The target is the MTTase N-terminal domain of tRNA-2-methylthio-N(6)-dimethylallyladenosine synthase from Chlorobium chlorochromatii.

Target sequence: DAFYIHTFGCQMNQADSGIMTAILQNEGYVAASNEADAGIVLLNTCAVREHATERVGHLLQHLHGRKKRSKGRLLVGVTGCIPQYEREVLFKNYPVVDFLAGPDTYRSLPLLIKQVQQ

Starting nanobody, numbered sequentially like the target: EVQLVESGGGLVQPGGSLRLSCAASGFTFRNYVMAWFRQAPGKEREGVSGILANSPVTYYADSVKGRFTISSDNAKNTVYLQMNSLRPEDTAVYYCARTNGRIYLDLAPDGYDYWGKGTLVTVSS

All structures and outcomes here are computed predictions, not measurements, and real binding may differ.

## Step 1: L52K + V57I + I103L

In the binder's CDR2, L52 rests on target Q115, and V57 on target L111, L112 and Q115. In CDR3, I103 packs against target F99 and pairs its backbone with target L100. With all three replaced, the model finds binding much less likely and cannot place the binder confidently. The new charge or either reshaped hydrophobic side chain could be responsible.

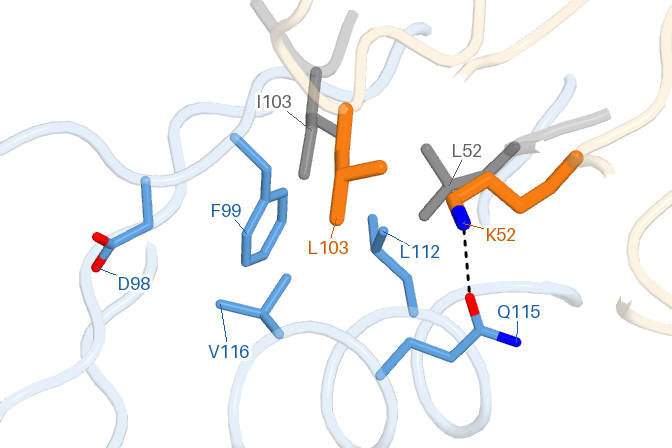
I103L and L52K near target F99, L112 and Q115, with old side chains gray, new ones orange and target residues blue. The close-ups each come from a single predicted structure, whose polar contacts are dashed; only those that persist from model to model count as bonds in the text.

## Step 2: R102Y + I103P + L107G

These CDR3 substitutions replace R102, I103 and L107, which lie against target F91, F99 and D104, respectively. The variant is much less likely to bind, by the model, and has no reliable pose. Proline may disrupt backbone pairing with target L100, although its effect is not isolated.

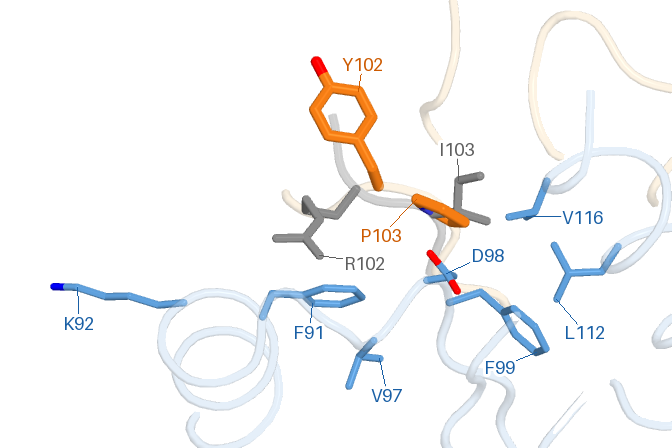
I103P and R102Y with target F91, D98 and F99.

## Step 3: L107G

Binder L107, which packs against target D104, is changed alone. Predicted binding becomes much less likely, with no dependable pose. Glycine probably both removes the packing and loosens the loop, and this substitution could by itself explain step 2.

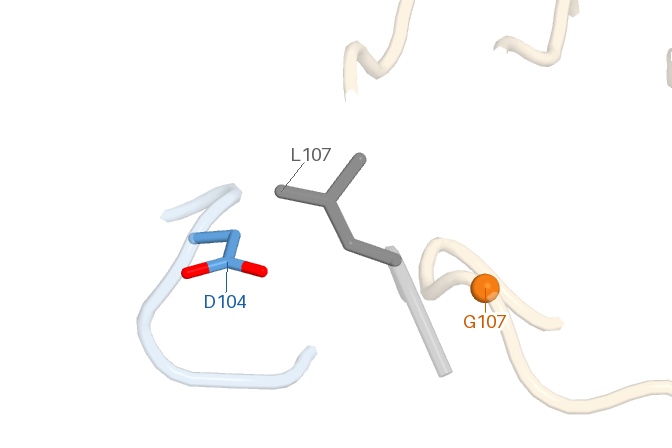
L107G beside target D104.

## Step 4: V57T + I103G + L107P

Binder V57 covers the target helix bearing L111 and L112, I103 meets target F99, and L107 meets target D104. The model rates the variant much less likely to bind and settles on no trustworthy placement. Each substitution reduces hydrophobic surface, a plausible shared cause.

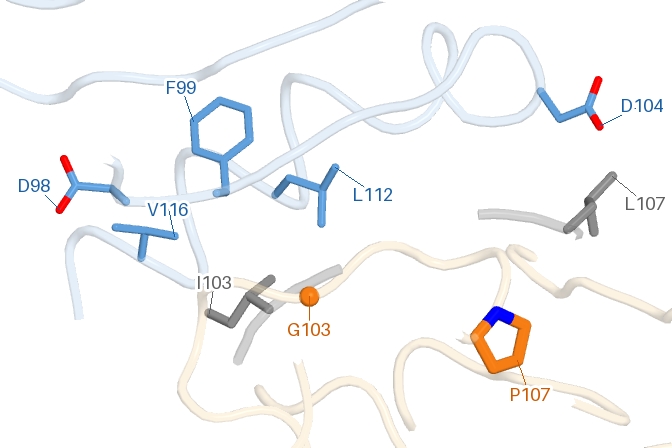
I103G and L107P with target F99, D104 and V116.

## Step 5: T99I

Binder T99, in CDR3, has no stable contact with the target. With isoleucine, the design is more likely to bind, by the model, and becomes the best design so far. I99 makes no stable contact either, but binder D110 gains a backbone hydrogen bond to target R87, while binder D106 loses its salt bridge to that arginine. Isoleucine may act indirectly, by supporting the loop's shape.

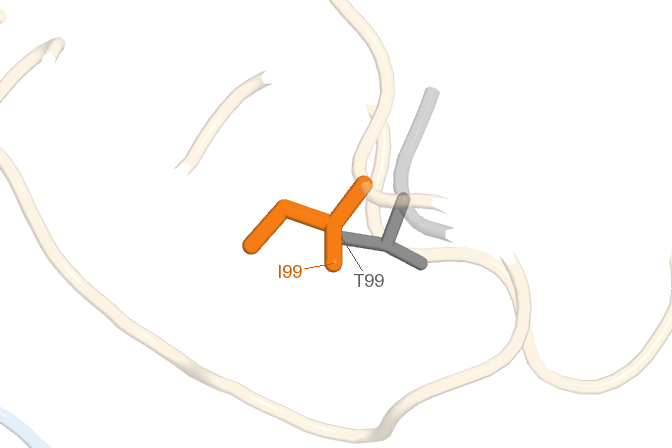
T99I, with no target residue close enough to be drawn.

## Step 6: F29S + G111A

Binder F29, in CDR1, makes no lasting target contact, and G111, in CDR3, only grazes target R87. Together the substitutions make binding much more likely in the model, and both are carried forward. S29 and A111 engage the target no more than their predecessors, but binder I103 now reaches target V116. Alanine may stiffen CDR3, though its contribution cannot be separated from that of S29.

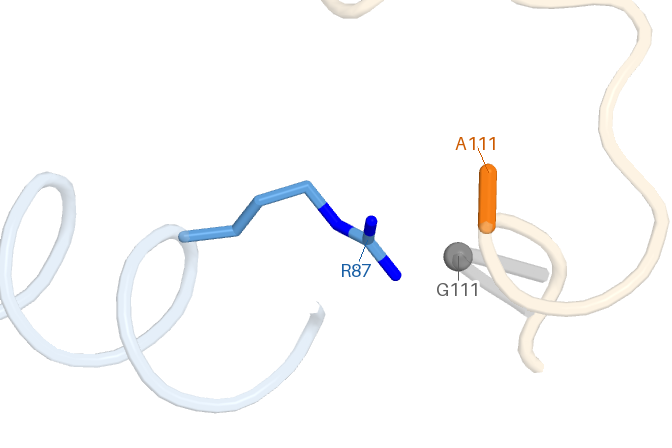
G111A next to target R87.

## Step 7: Y104L

Binder Y104 hydrogen-bonds to target R87 and packs against target R87, F91 and L100. The leucine variant is less likely to bind than the best design so far, by the model. It keeps the packing but loses the hydrogen bond, and binder I103 leaves target V116. These losses may outweigh the restored salt bridge between binder D106 and target R87.

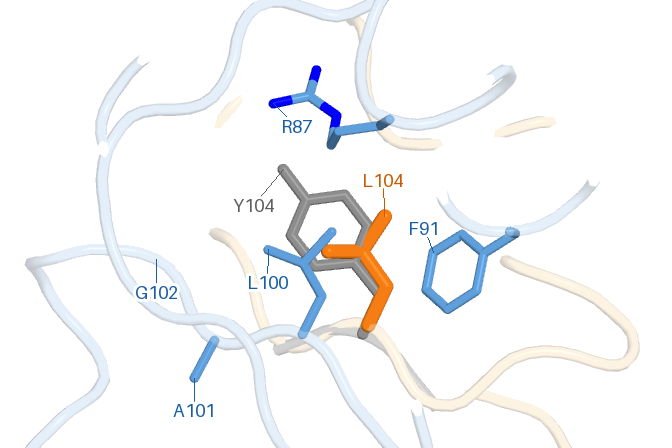
Y104L among target R87, F91 and L100.

## Step 8: N54G + I99T

Binder N54, in CDR2, brushes target Q115, while I99 has no stable target contact. The predicted chance of binding falls sharply. Neither new residue holds a target contact. Binder D106 regains its salt bridge to target R87, D110 loses its backbone bond there, and I103 leaves target V116. Undoing step 5 probably contributes, but G54 may too.

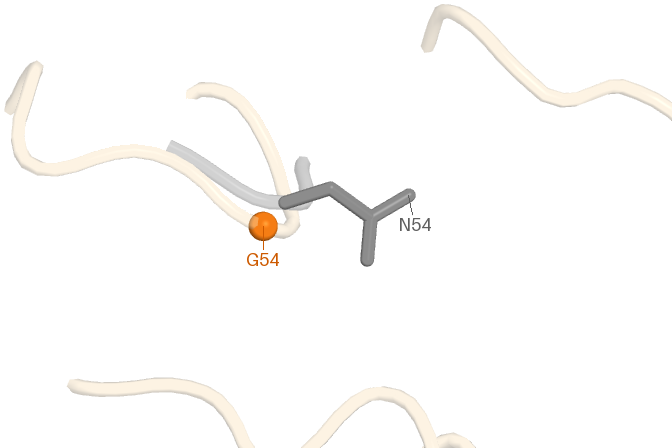
N54G, with no target residue near enough to be shown.

## Step 9: D106G

Binder D106 lightly touches target G102 and T105. Glycine here leaves the design less likely to bind, by the model. G106 still skims target T105, and binder D110 gains contact with target Q84. However, binder V57 loses target Q115, I103 loses target V116, and Y104 loses its hydrogen bond to target R87. Such scattered losses suggest that a more flexible loop seats differently.

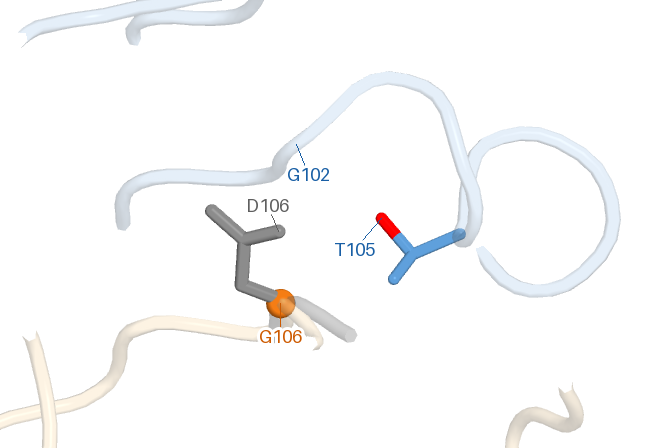
D106G with target G102 and T105.

## Step 10: L52I + R102N

Binder L52 now only grazes target L112 and Q115, while R102 lies on target F91. The model judges this pair much less likely to bind. I52 keeps only a faint touch on target L112, and N102 still meets target F91. Target R87 exchanges its bonds with binder Y104 and D110 for bonds with A111 and D113. Losing arginine's reach and charge near target E88 may matter, but neither substitution is tested alone.

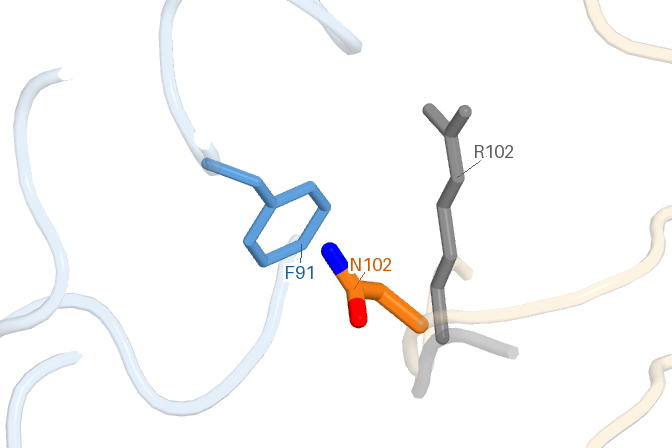
R102N against target F91.

## Step 11: L105F

Binder L105 forms backbone hydrogen bonds with target L100 and G102, and its side chain packs against target T105 and L112. With phenylalanine, binding is predicted to be much less likely. The backbone bonds survive, but contact with target L112 goes, and binder D113 approaches the like-charged target E88. The rigid ring probably fits this site less well than leucine.

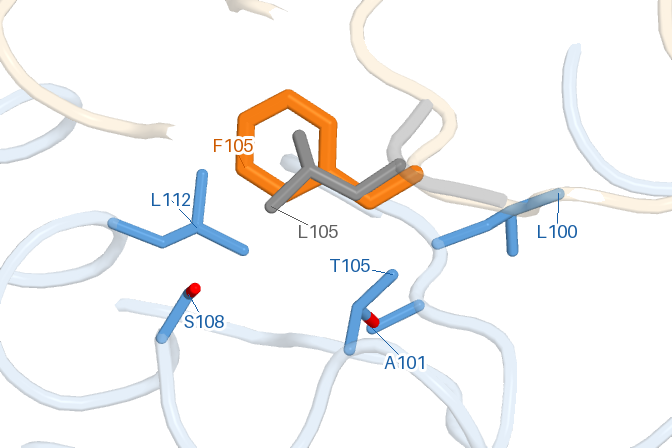
L105F among target L100, T105 and L112.

## Step 12: V57L

Binder V57 sits against target L111, L112 and Q115. Lengthening it to leucine makes the design much less likely to bind, by the model. L57 trades target Q115 for S108, binder T58 loses its backbone hydrogen bond to target S108, and binder D113 nears target E88. The longer side chain appears to displace CDR2 on the helix.

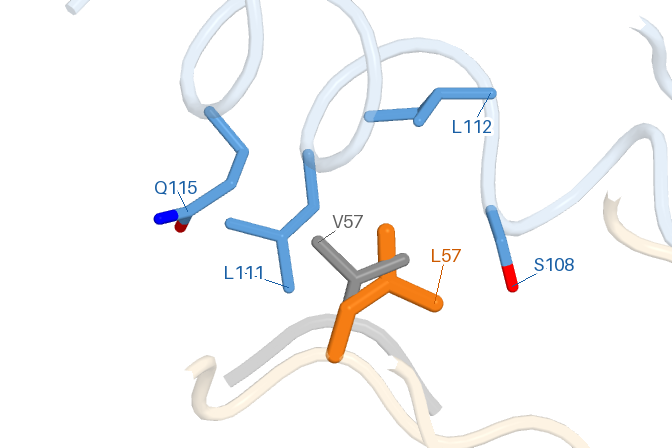
V57L with target S108, L111, L112 and Q115.

## Step 13: L52Y + Y59E + L105F

Binder L52 skims target L112 and Q115, Y59 packs against target T105, and L105 contacts target L100, G102, T105 and L112. The modelled likelihood of binding drops steeply, and the pose is uncertain. L105F is already damaging alone, while E59 may add an unfavorable charge near target D104.

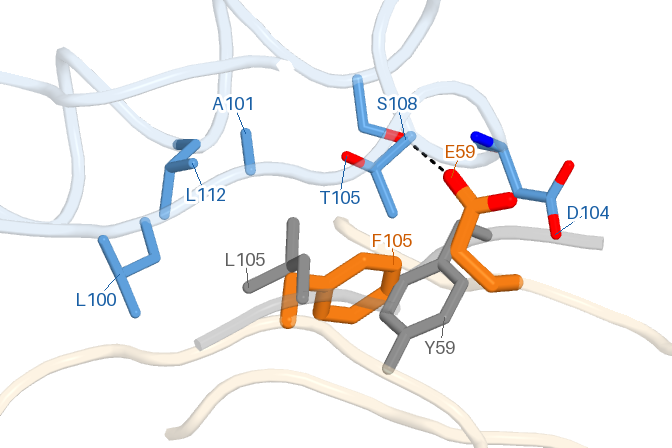
L105F and Y59E with target D104, T105 and L112.

## Step 14: Y104F

This substitution removes the hydroxyl from binder Y104, which hydrogen-bonds to target R87 and packs against target R87, F91 and L100. By the model, the result is less likely to bind. F104 loses the hydrogen bond and the contact with target F91, and binder I103 leaves target V116. The hydroxyl may help position the ring.

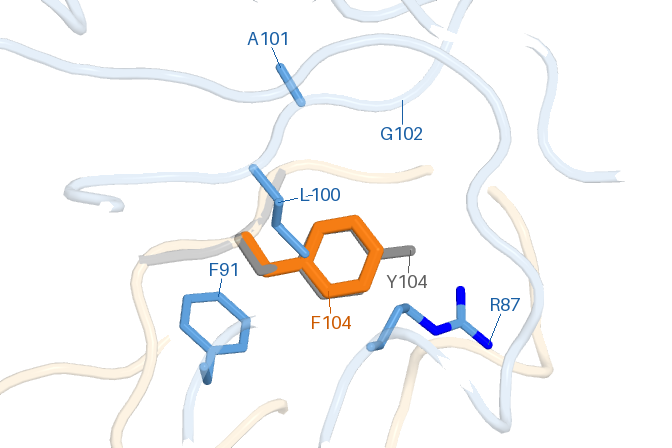
Y104F with target R87, F91 and L100.

## Step 15: V57L + D106N

Binder V57 contacts target L111, L112 and Q115, and D106 sits at the margin of target G102 and T105. Binding is much less likely, the model predicts. N106 keeps the same light contacts, while L57 again shifts toward target S108 and binder T58 loses its bond there. As step 12 suggests, V57L is enough to explain the drop.

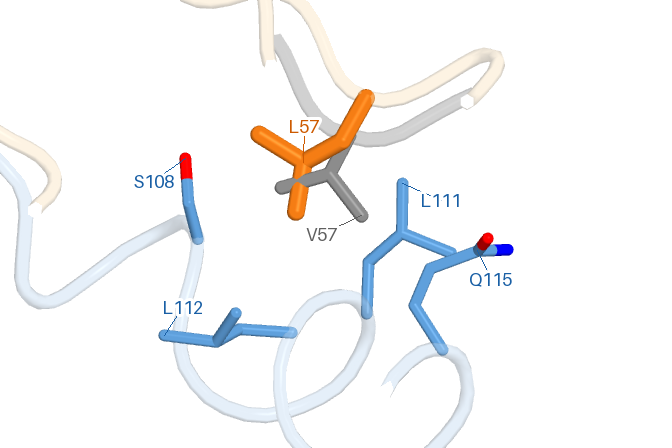
V57L against target S108, L111, L112 and Q115.

## Step 16: R30S + Y104V + D106S

Binder R30, in CDR1, has no stable target contact. Y104 bonds to target R87 and packs against target R87, F91 and L100, and D106 brushes target G102 and T105. The model finds this variant more likely to bind, making it the best design so far.

V104 keeps the packing without the hydrogen bond, S106 skims target T105, and S30 makes no lasting contact. Binder I103 leaves target V116, and D110 loses its backbone bond to target R87, so these contacts do not explain the gain. Valine's preference for an extended backbone may help where leucine and phenylalanine do not, but either serine could be responsible.

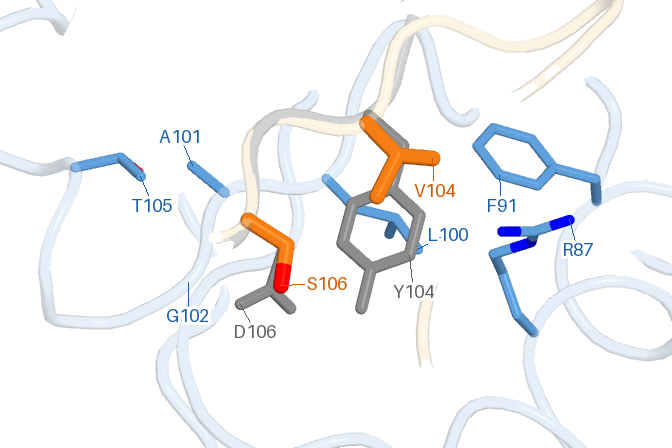
Y104V and D106S with target R87, F91, L100 and T105.

## Step 17: V57W + Y59F + S106A

Binder V57 rests on target L111, L112 and Q115, Y59 lies against target T105, and S106 just reaches that threonine. The variant is much less likely to bind, by the model, and cannot be placed with confidence. Tryptophan probably crowds a site where even leucine fits poorly, though the other substitutions may contribute.

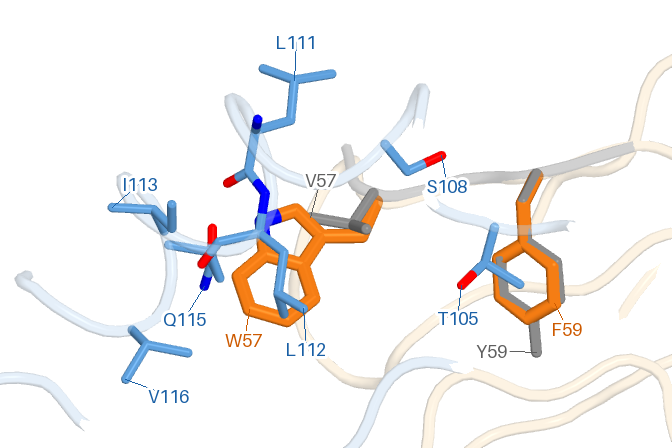
V57W and Y59F laid onto the earlier design's pose, with target T105, L111, L112 and Q115.

## Step 18: P56T + L105W + A111P

Binder P56 grazes target L111 and Q115. L105 bonds to the target backbone and packs against target T105 and L112, and the backbone of A111 hydrogen-bonds to target R87. Predicted binding becomes far less likely, and no reliable pose emerges. Tryptophan may fit poorly, as phenylalanine does, and removing or adding a proline could reshape either loop.

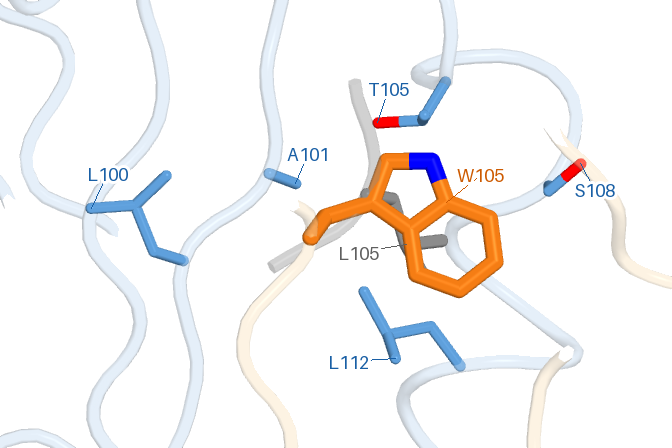
L105W with target L100, T105 and L112.

## What the predictions favor

The best design overall comes from step 16 and carries F29S + R30S + T99I + Y104V + D106S + G111A. It has a confidently modelled interface and is predicted to be much more likely to bind than the starting nanobody.

Final sequence: EVQLVESGGGLVQPGGSLRLSCAASGFTSSNYVMAWFRQAPGKEREGVSGILANSPVTYYADSVKGRFTISSDNAKNTVYLQMNSLRPEDTAVYYCARINGRIVLSLAPDAYDYWGKGTLVTVSS

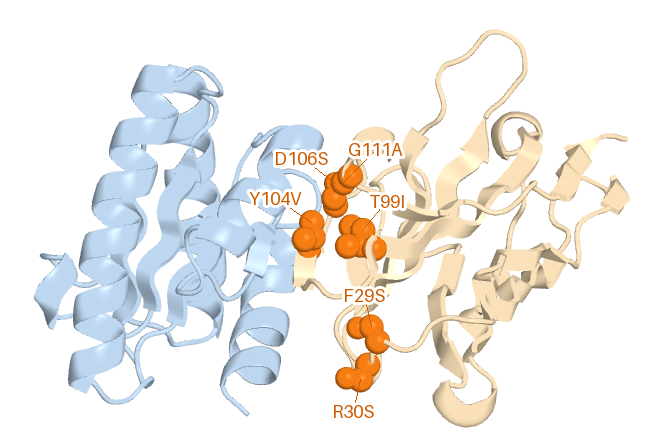
The final complex, with the target pale blue, the binder pale orange and side chains that differ from the start as orange spheres.

The predictions favor a CDR3 that pairs its backbone with target L100 and G102 through binder I103 and L105. Aliphatic side chains suit this stretch: I103 on target F99, V104 against target R87, F91 and L100, L105 on target T105 and L112, and L107 on target D104. In CDR2, they favor compact V57 against target L111, L112 and Q115, with T58 bonded to target S108 and Y59 on target T105.

Complementary charges border this core. Binder R102 covers target F91 and pairs with target E88, while binder D113 pairs with target R87 and hydrogen-bonds to target Q84. Residues without a stable contact can also matter, as binder I99 shows.

The predictions argue against larger side chains at binder 57, aromatics at binder 105 and glycine at binder 106 or 107. They also disfavor leucine or phenylalanine as lone replacements for binder Y104, and possibly arrangements that bring binder D113 close to target E88.